# Side-chain replacements in a minibinder for UPF0201 protein HYG87_01205

The target is UPF0201 protein HYG87_01205 from Methanobacterium.

Target sequence: MQCSLKVYTRVNPTEDPEKVKKAITNIFKPGEMEIGSSNITLHAGIDSLLKLKEDLEQRKIRSCARSVMKVQGNKISFMLSKQAALVDVVNLLESDSPLGELEVEITTSDVEGLLNWLAPDIEDDY

Starting binder sequence: GDPRIEAFLEILRPFLSDAGVERIYRELAEAFERKPELRERFFRRYRELMERGAIADEHYEAYLRVLEEAAQ

Backbone model:
Amino acid sequence: MQCSLKVYTRVNPTEDPEKVKKAITNIFKPGEMEIGSSNITLHAGIDSLLKLKEDLEQRKIRSCARSVMKVQGNKISFMLSKQAALVDVVNLLESDSPLGELEVEITTSDVEGLLNWLAPDIEDDY
Amino acid sequence: GDPRIEAFLEILRPFLSDAGVERIYRELAEAFERKPELRERFFRRYRELMERGAIADEHYEAYLRVLEEAAQ
């Protein structure tokens, strides 16, 4: 299964860029990072999603994640709390965060396959 | 410095640079000097957030609201 992962976040002027970088790498295995003066973008493939997949299962939040993830065409989108990610916690957001969020975009030709792999709808999460 | 502002900043410090902490301190102190009524409103909100166990995001929002109101 193939995909293109993009994780984008702004870096507020008050924030430490190294801590923002750590928030991303706590949740997504490292990939190619573009570190700008006011933002950081990770570009990666499906291997970088393995940790997120494990975290969703361990925390028993795959059903919740499924309801928050948005599908448009060949793209899956969702947001994670940057504050939670810094302490290695996956927290999916339904709205903008004042401290900022990790904006996740996954592009794939097999959206249903990827969703079922990443966050299967399993009754055990209930 | 103002011990109440310092206490508030400890909640945000895990996310901020040293320069960022100093910037927030100065911005809050300047805002309270310009509009003293914001100081008691801010610390009332801070106490409410602390009692609720609010996360850093909500505390950061309270700071941003002070800046917005001070600019009005």

All structures and binding outcomes here come from prediction, and none has been measured.

## L16I and L64Q

Relative to the starting design, the variant with L16I and L64Q is predicted to bind far worse. The binder's loop residue L16 lies against target T14 and hydrogen-bonds through its backbone to target K19, while L64, in helix 4, only grazes target P98. Isoleucine branches closer to the backbone and may fit the loop poorly, and glutamine makes a hydrophobic position polar. The variant has no reliable pose that could distinguish these effects.

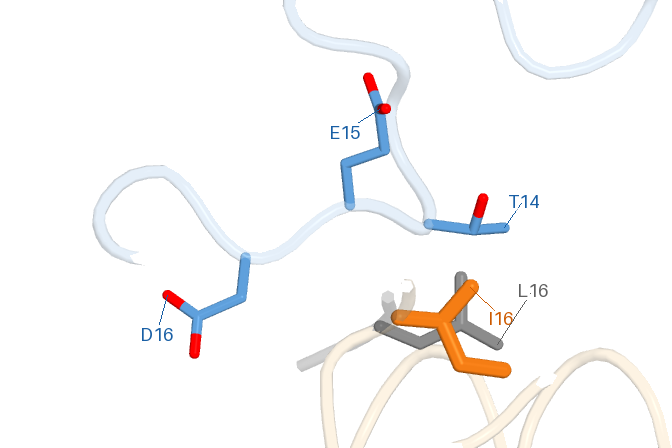
L16I beside target T14, E15 and D16, with the old side chain gray, the new one orange and target residues blue. Here and below, any dashes link polar atoms that lie close in one sampled model; only those that persist from model to model count as bonds in the text.

## P14A and L64M

For P14A with L64M, the predicted outcome is a large loss of affinity, with no well-defined complex. Binder P14, in helix 1, hydrogen-bonds to target K19 through its backbone. Alanine could offer the same bond, but lacks the ring that may hold it in position. Methionine's added flexibility at the edge of the interface could also contribute.

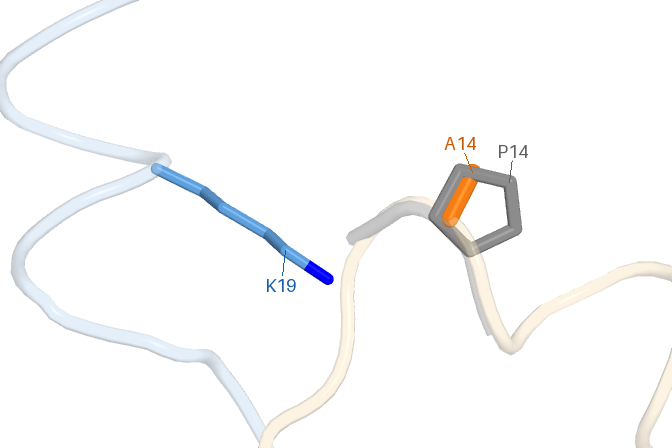
P14A with target K19.

## L16A and I55M

Our model suggests that L16A with I55M hinders recognition of the target. Alanine removes most of the side chain that covers target T14, and methionine replaces a binder loop residue that just brushes target Q83. Lost packing is a plausible cause, although the variant's placement is uncertain.

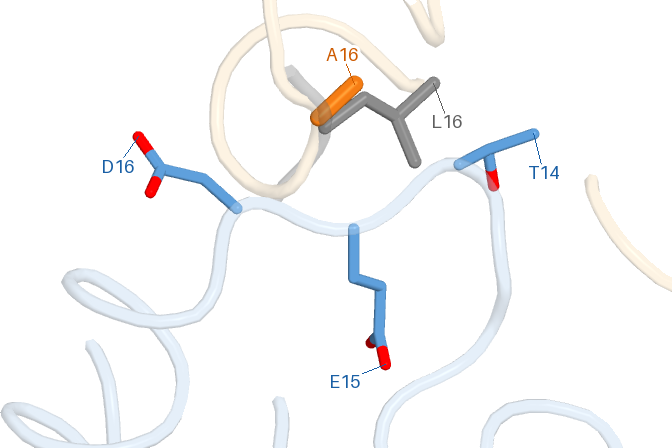
L16A beside target T14, E15 and D16.

## I55K and Y60F

I55K with Y60F is expected to impair binding severely. Binder Y60, in helix 4, hydrogen-bonds to target T14 and rests on target P98 and L99, linking two loops. Phenylalanine keeps the ring but lacks the hydroxyl, while lysine brings a charge near target Q83. Either could explain why no convincing pose emerges.

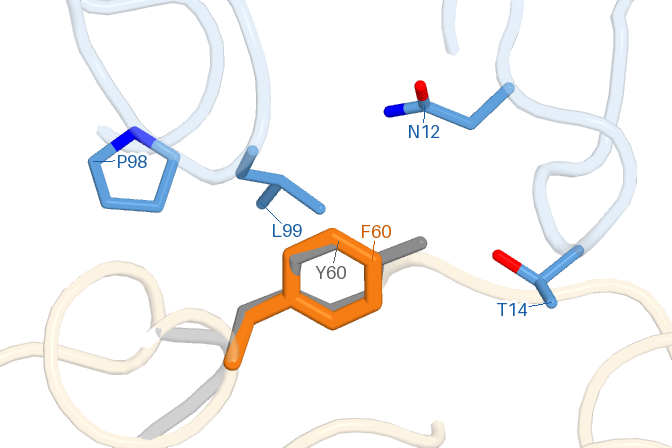
Y60F laid onto the earlier design's pose, with target N12, T14, P98 and L99.

## R23M and I55D

Relative to the running best, still the starting design, R23M with I55D is predicted to bind much more weakly and has no dependable pose. Binder R23, in helix 2, only skims target P13 and T14, and I55 is similarly peripheral. The pair removes a positive charge and adds a negative one, but such light contacts do not explain the loss.

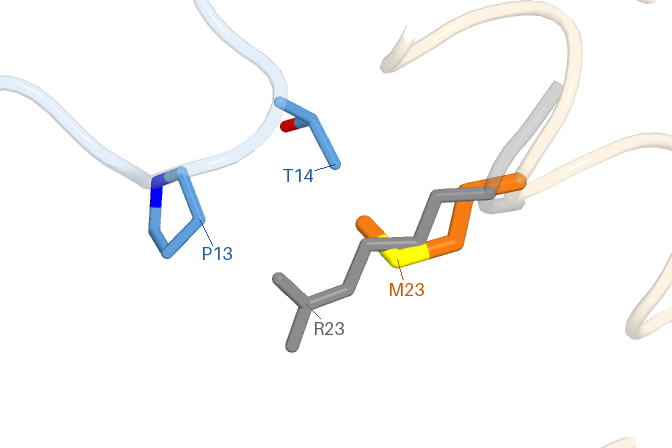
R23M beside target P13 and T14.

## P14R and I55L

The prediction for P14R with I55L is a steep fall in affinity, leaving the binding geometry unresolved. Arginine removes the binder's proline ring and introduces a positive charge near target K19, which may repel it. Leucine is a milder change, though its effect cannot be separated.

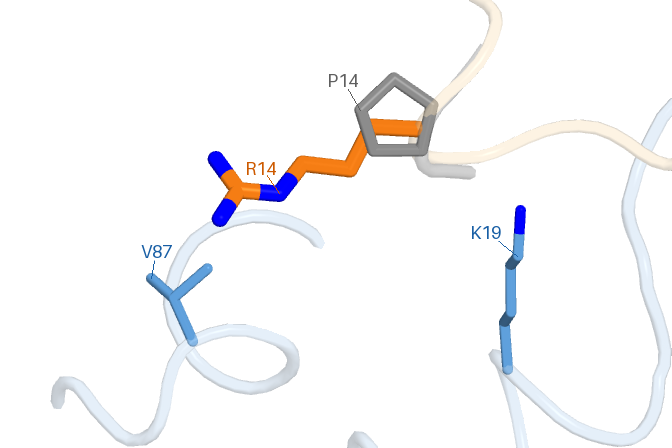
P14R with target K19 and V87.

## A29Q and A56F

Our model suggests that A29Q with A56F enhances recognition of the target. Binder position 29, in helix 2, makes no lasting target contact with either side chain. In helix 4, A56 hardly reaches target Q83, whereas F56 packs against both Q83 and L99. The ring plausibly fills spare space there, though it is not tested alone.

Elsewhere, binder L16 gains contact with target E15 and binder S17 adds a hydrogen bond to the target T14 backbone, while binder D57 loses its bond to the target L99 backbone. Both replacements are carried forward in the new running best.

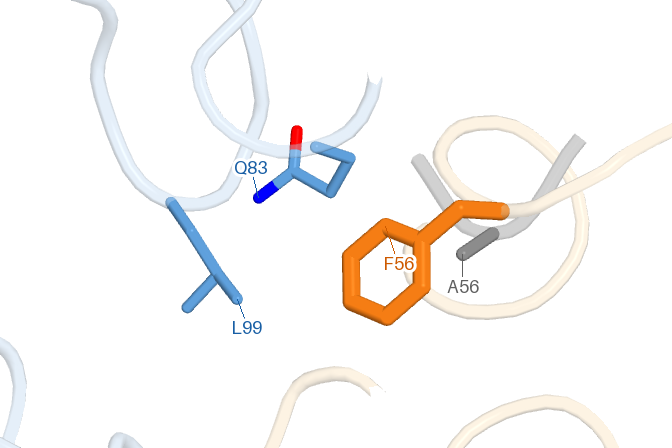
A56F with target Q83 and L99.

## P14D and S17L

P14D with S17L is expected to weaken binding greatly, and the complex cannot be modelled with confidence. The binder's loop residue S17 bonds to the target T14 backbone through both its main chain and its hydroxyl, and lies against target D16. Leucine is bulkier and has no hydroxyl. Aspartate might attract target K19, but it costs the binder its proline.

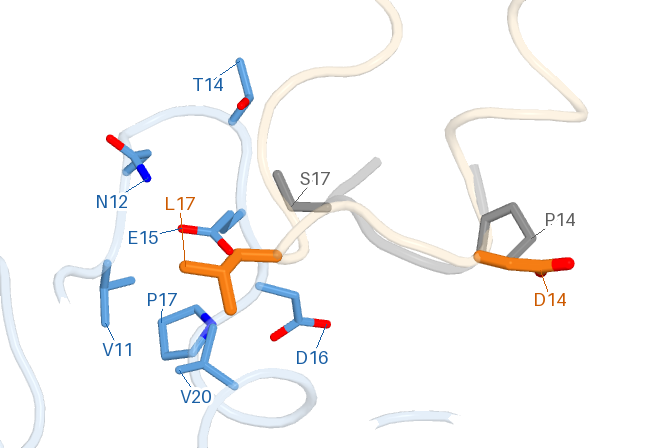
S17L and P14D laid onto the earlier design's pose, with target V11, N12, T14, E15, D16, P17 and V20.

## P14I and L16A

Relative to the running best, P14I with L16A is predicted to bind far worse, with no settled pose. Both binder positions present backbone to target K19. Isoleucine may distort the end of helix 1, while alanine gives up the bulk that meets target T14 and E15.

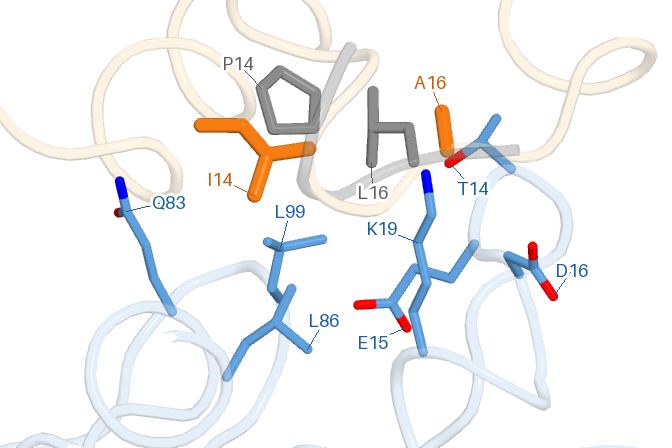
L16A and P14I with target T14, E15, D16, K19, Q83, L86 and L99.

## S17H and E61F

For S17H with E61F, a large loss of affinity is predicted. Histidine may crowd the close approach of binder S17 to the target T14 backbone. Phenylalanine puts a rigid ring in helix 4, where binder E61 rests on target P98. Rings often pack well on proline, but no trustworthy pose shows that happening here.

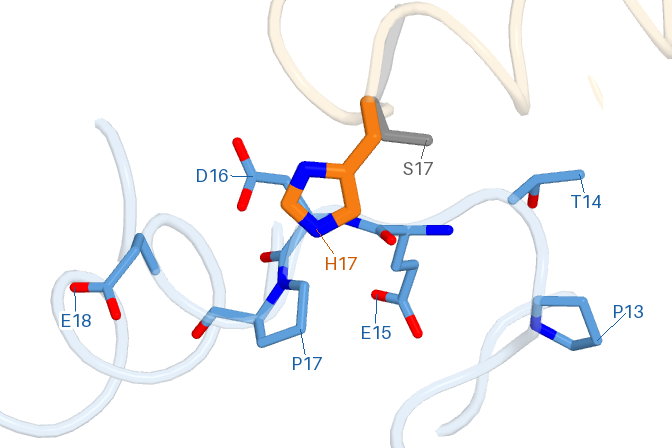
S17H laid onto the earlier design's pose, with target P13, T14, E15, D16, P17 and E18.

## L16Y and S17A

Our model suggests that L16Y with S17A strongly hinders recognition. Tyrosine may be too large for the binder leucine's place against target T14 and E15. Alanine adds no bulk, but removes the serine hydroxyl that bonds to the target backbone. The pose is too uncertain to assign responsibility.

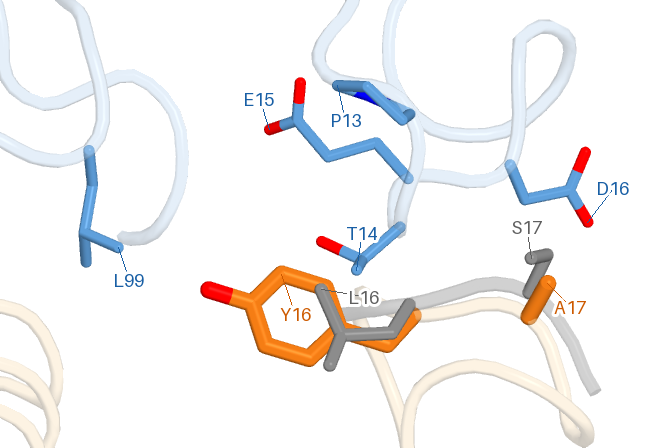
L16Y and S17A with target P13, T14, E15, D16 and L99.

## G20R and F56P

G20R with F56P is expected to impair binding badly, leaving no credible docked arrangement. Binder G20, in helix 2, sits just within reach of target T14, perhaps with little room for arginine. Proline removes the aromatic ring that covers target Q83 and L99 and restricts the backbone of helix 4.

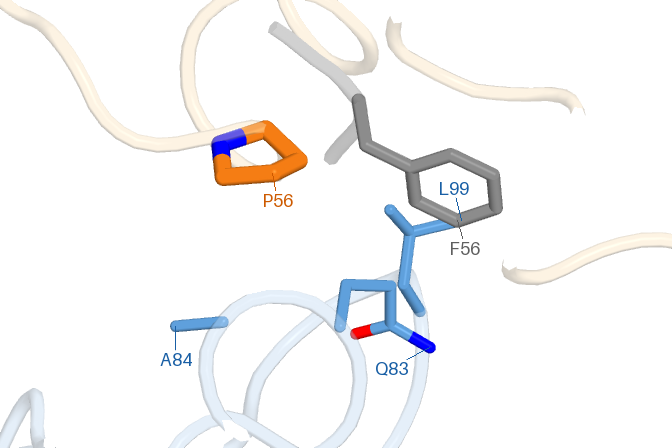
F56P with target Q83, A84 and L99.

## F15W and E61N

Relative to the running best, F15W with E61N is predicted to bind better. Binder F15, in helix 1, packs against target Q83 and L86. Tryptophan keeps both contacts, extends to target E15, K19, V20, A23 and K82, and hydrogen-bonds to E15. Its larger ring and NH donor appear to suit a pocket with both hydrophobic and polar parts.

Binder N61 rests on target P98 as glutamate did, but without the charge. The contacts point to tryptophan, although neither replacement is isolated. Both join the running best.

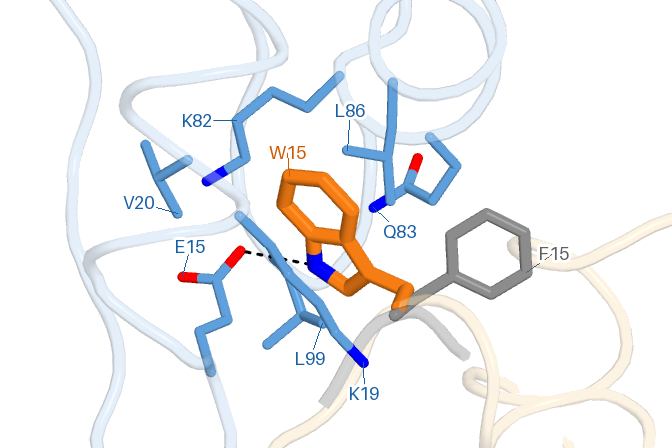
F15W with target E15, K19, V20, K82, Q83, L86 and L99.

## W15L and Y60R

The predicted outcome of W15L with Y60R is a major loss of affinity, with no clear binding mode. Leucine can neither span the pocket of binder W15 nor donate its side-chain hydrogen bond to target E15. Arginine could hydrogen-bond to target T14, but is a flexible, charged substitute for the ring lying on target P98 and L99.

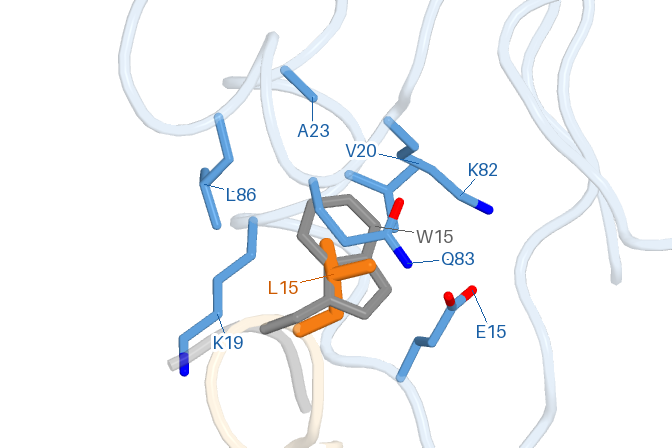
W15L with target E15, K19, V20, A23, K82, Q83 and L86.

## L16Q and F56H

Our model suggests that L16Q with F56H greatly hinders recognition. Both replacements make the binder's packing surfaces more polar, with glutamine facing target T14 and histidine facing target Q83 and L99. Burying polar groups without partners may be costly, though no firm pose confirms this.

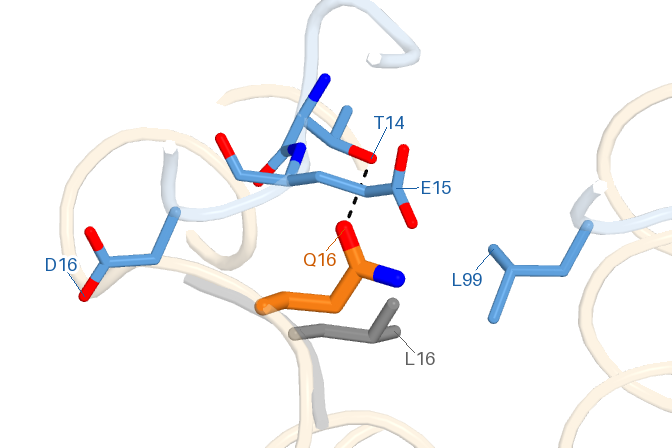
L16Q beside target T14, E15, D16 and L99.

## R23M and E69A

R23M with E69A is expected to improve binding. Where binder R23 only skims the target loop, methionine packs against target T14, plausibly suiting its methyl group. Binder position 69, in helix 4, has no persistent target contact before or after. Both replacements are carried forward.

The earlier predicted loss with R23M may therefore reflect its partner I55D, although the surrounding design also differs.

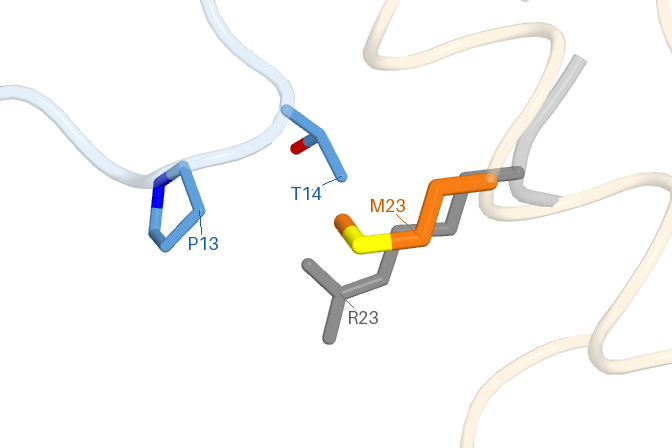
R23M beside target P13 and T14.

## R13L and F56E

Relative to the running best, R13L with F56E is predicted to bind far worse and cannot be placed reliably. Binder R13, in helix 1, bonds to target K19 through its backbone, which leucine could also do. Glutamate replaces the ring on target Q83 and L99 with a charge, making it the likelier, though unproven, cause.

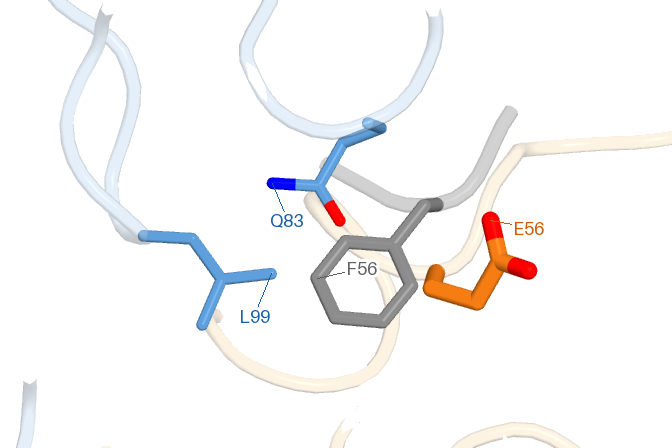
F56E with target Q83 and L99.

## What the target asks of a binder

The best design overall carries F15W, R23M, A29Q, A56F, E61N and E69A. It is predicted to bind far better than the starting design, with a confidently modelled interface.

Final binder sequence: GDPRIEAFLEILRPWLSDAGVEMIYRELQEAFERKPELRERFFRRYRELMERGAIFDEHYNAYLRVLEAAAQ

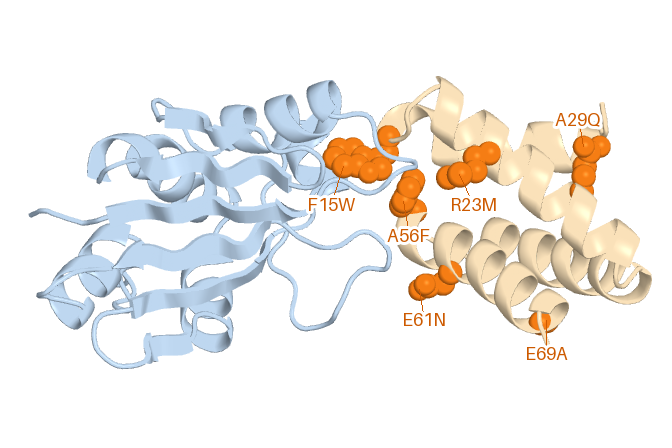
The final complex, with the target pale blue, the binder pale orange and side chains that differ from the start as orange spheres.

The predictions favor three aromatic anchors on the binder. W15 fills the pocket among target K19, V20, A23, K82, Q83 and L86 and hydrogen-bonds to target E15. F56 covers target Q83 and L99, and Y60 joins packing on target P98 and L99 to a hydrogen bond with target T14.

They also favor keeping the binder segment that presents the backbone of R13, P14 and L16 to target K19, with proline at 14 and a small hydroxyl-bearing serine at 17 against the target T14 backbone. Hydrophobic binder residues L16, M23 and I24 gather around target T14. The binder's polar D57 bonds to target S97, and N61 rests on target P98.

The predictions disfavor variants that replace binder P14, L16 or S17, crowd G20, or make the aromatic anchors smaller or charged. Every variant altering binder I55 or L64 also fares worse in the predictions, despite their marginal contacts. Because all replacements come in pairs, these preferences are firmer for the combinations than for any single residue.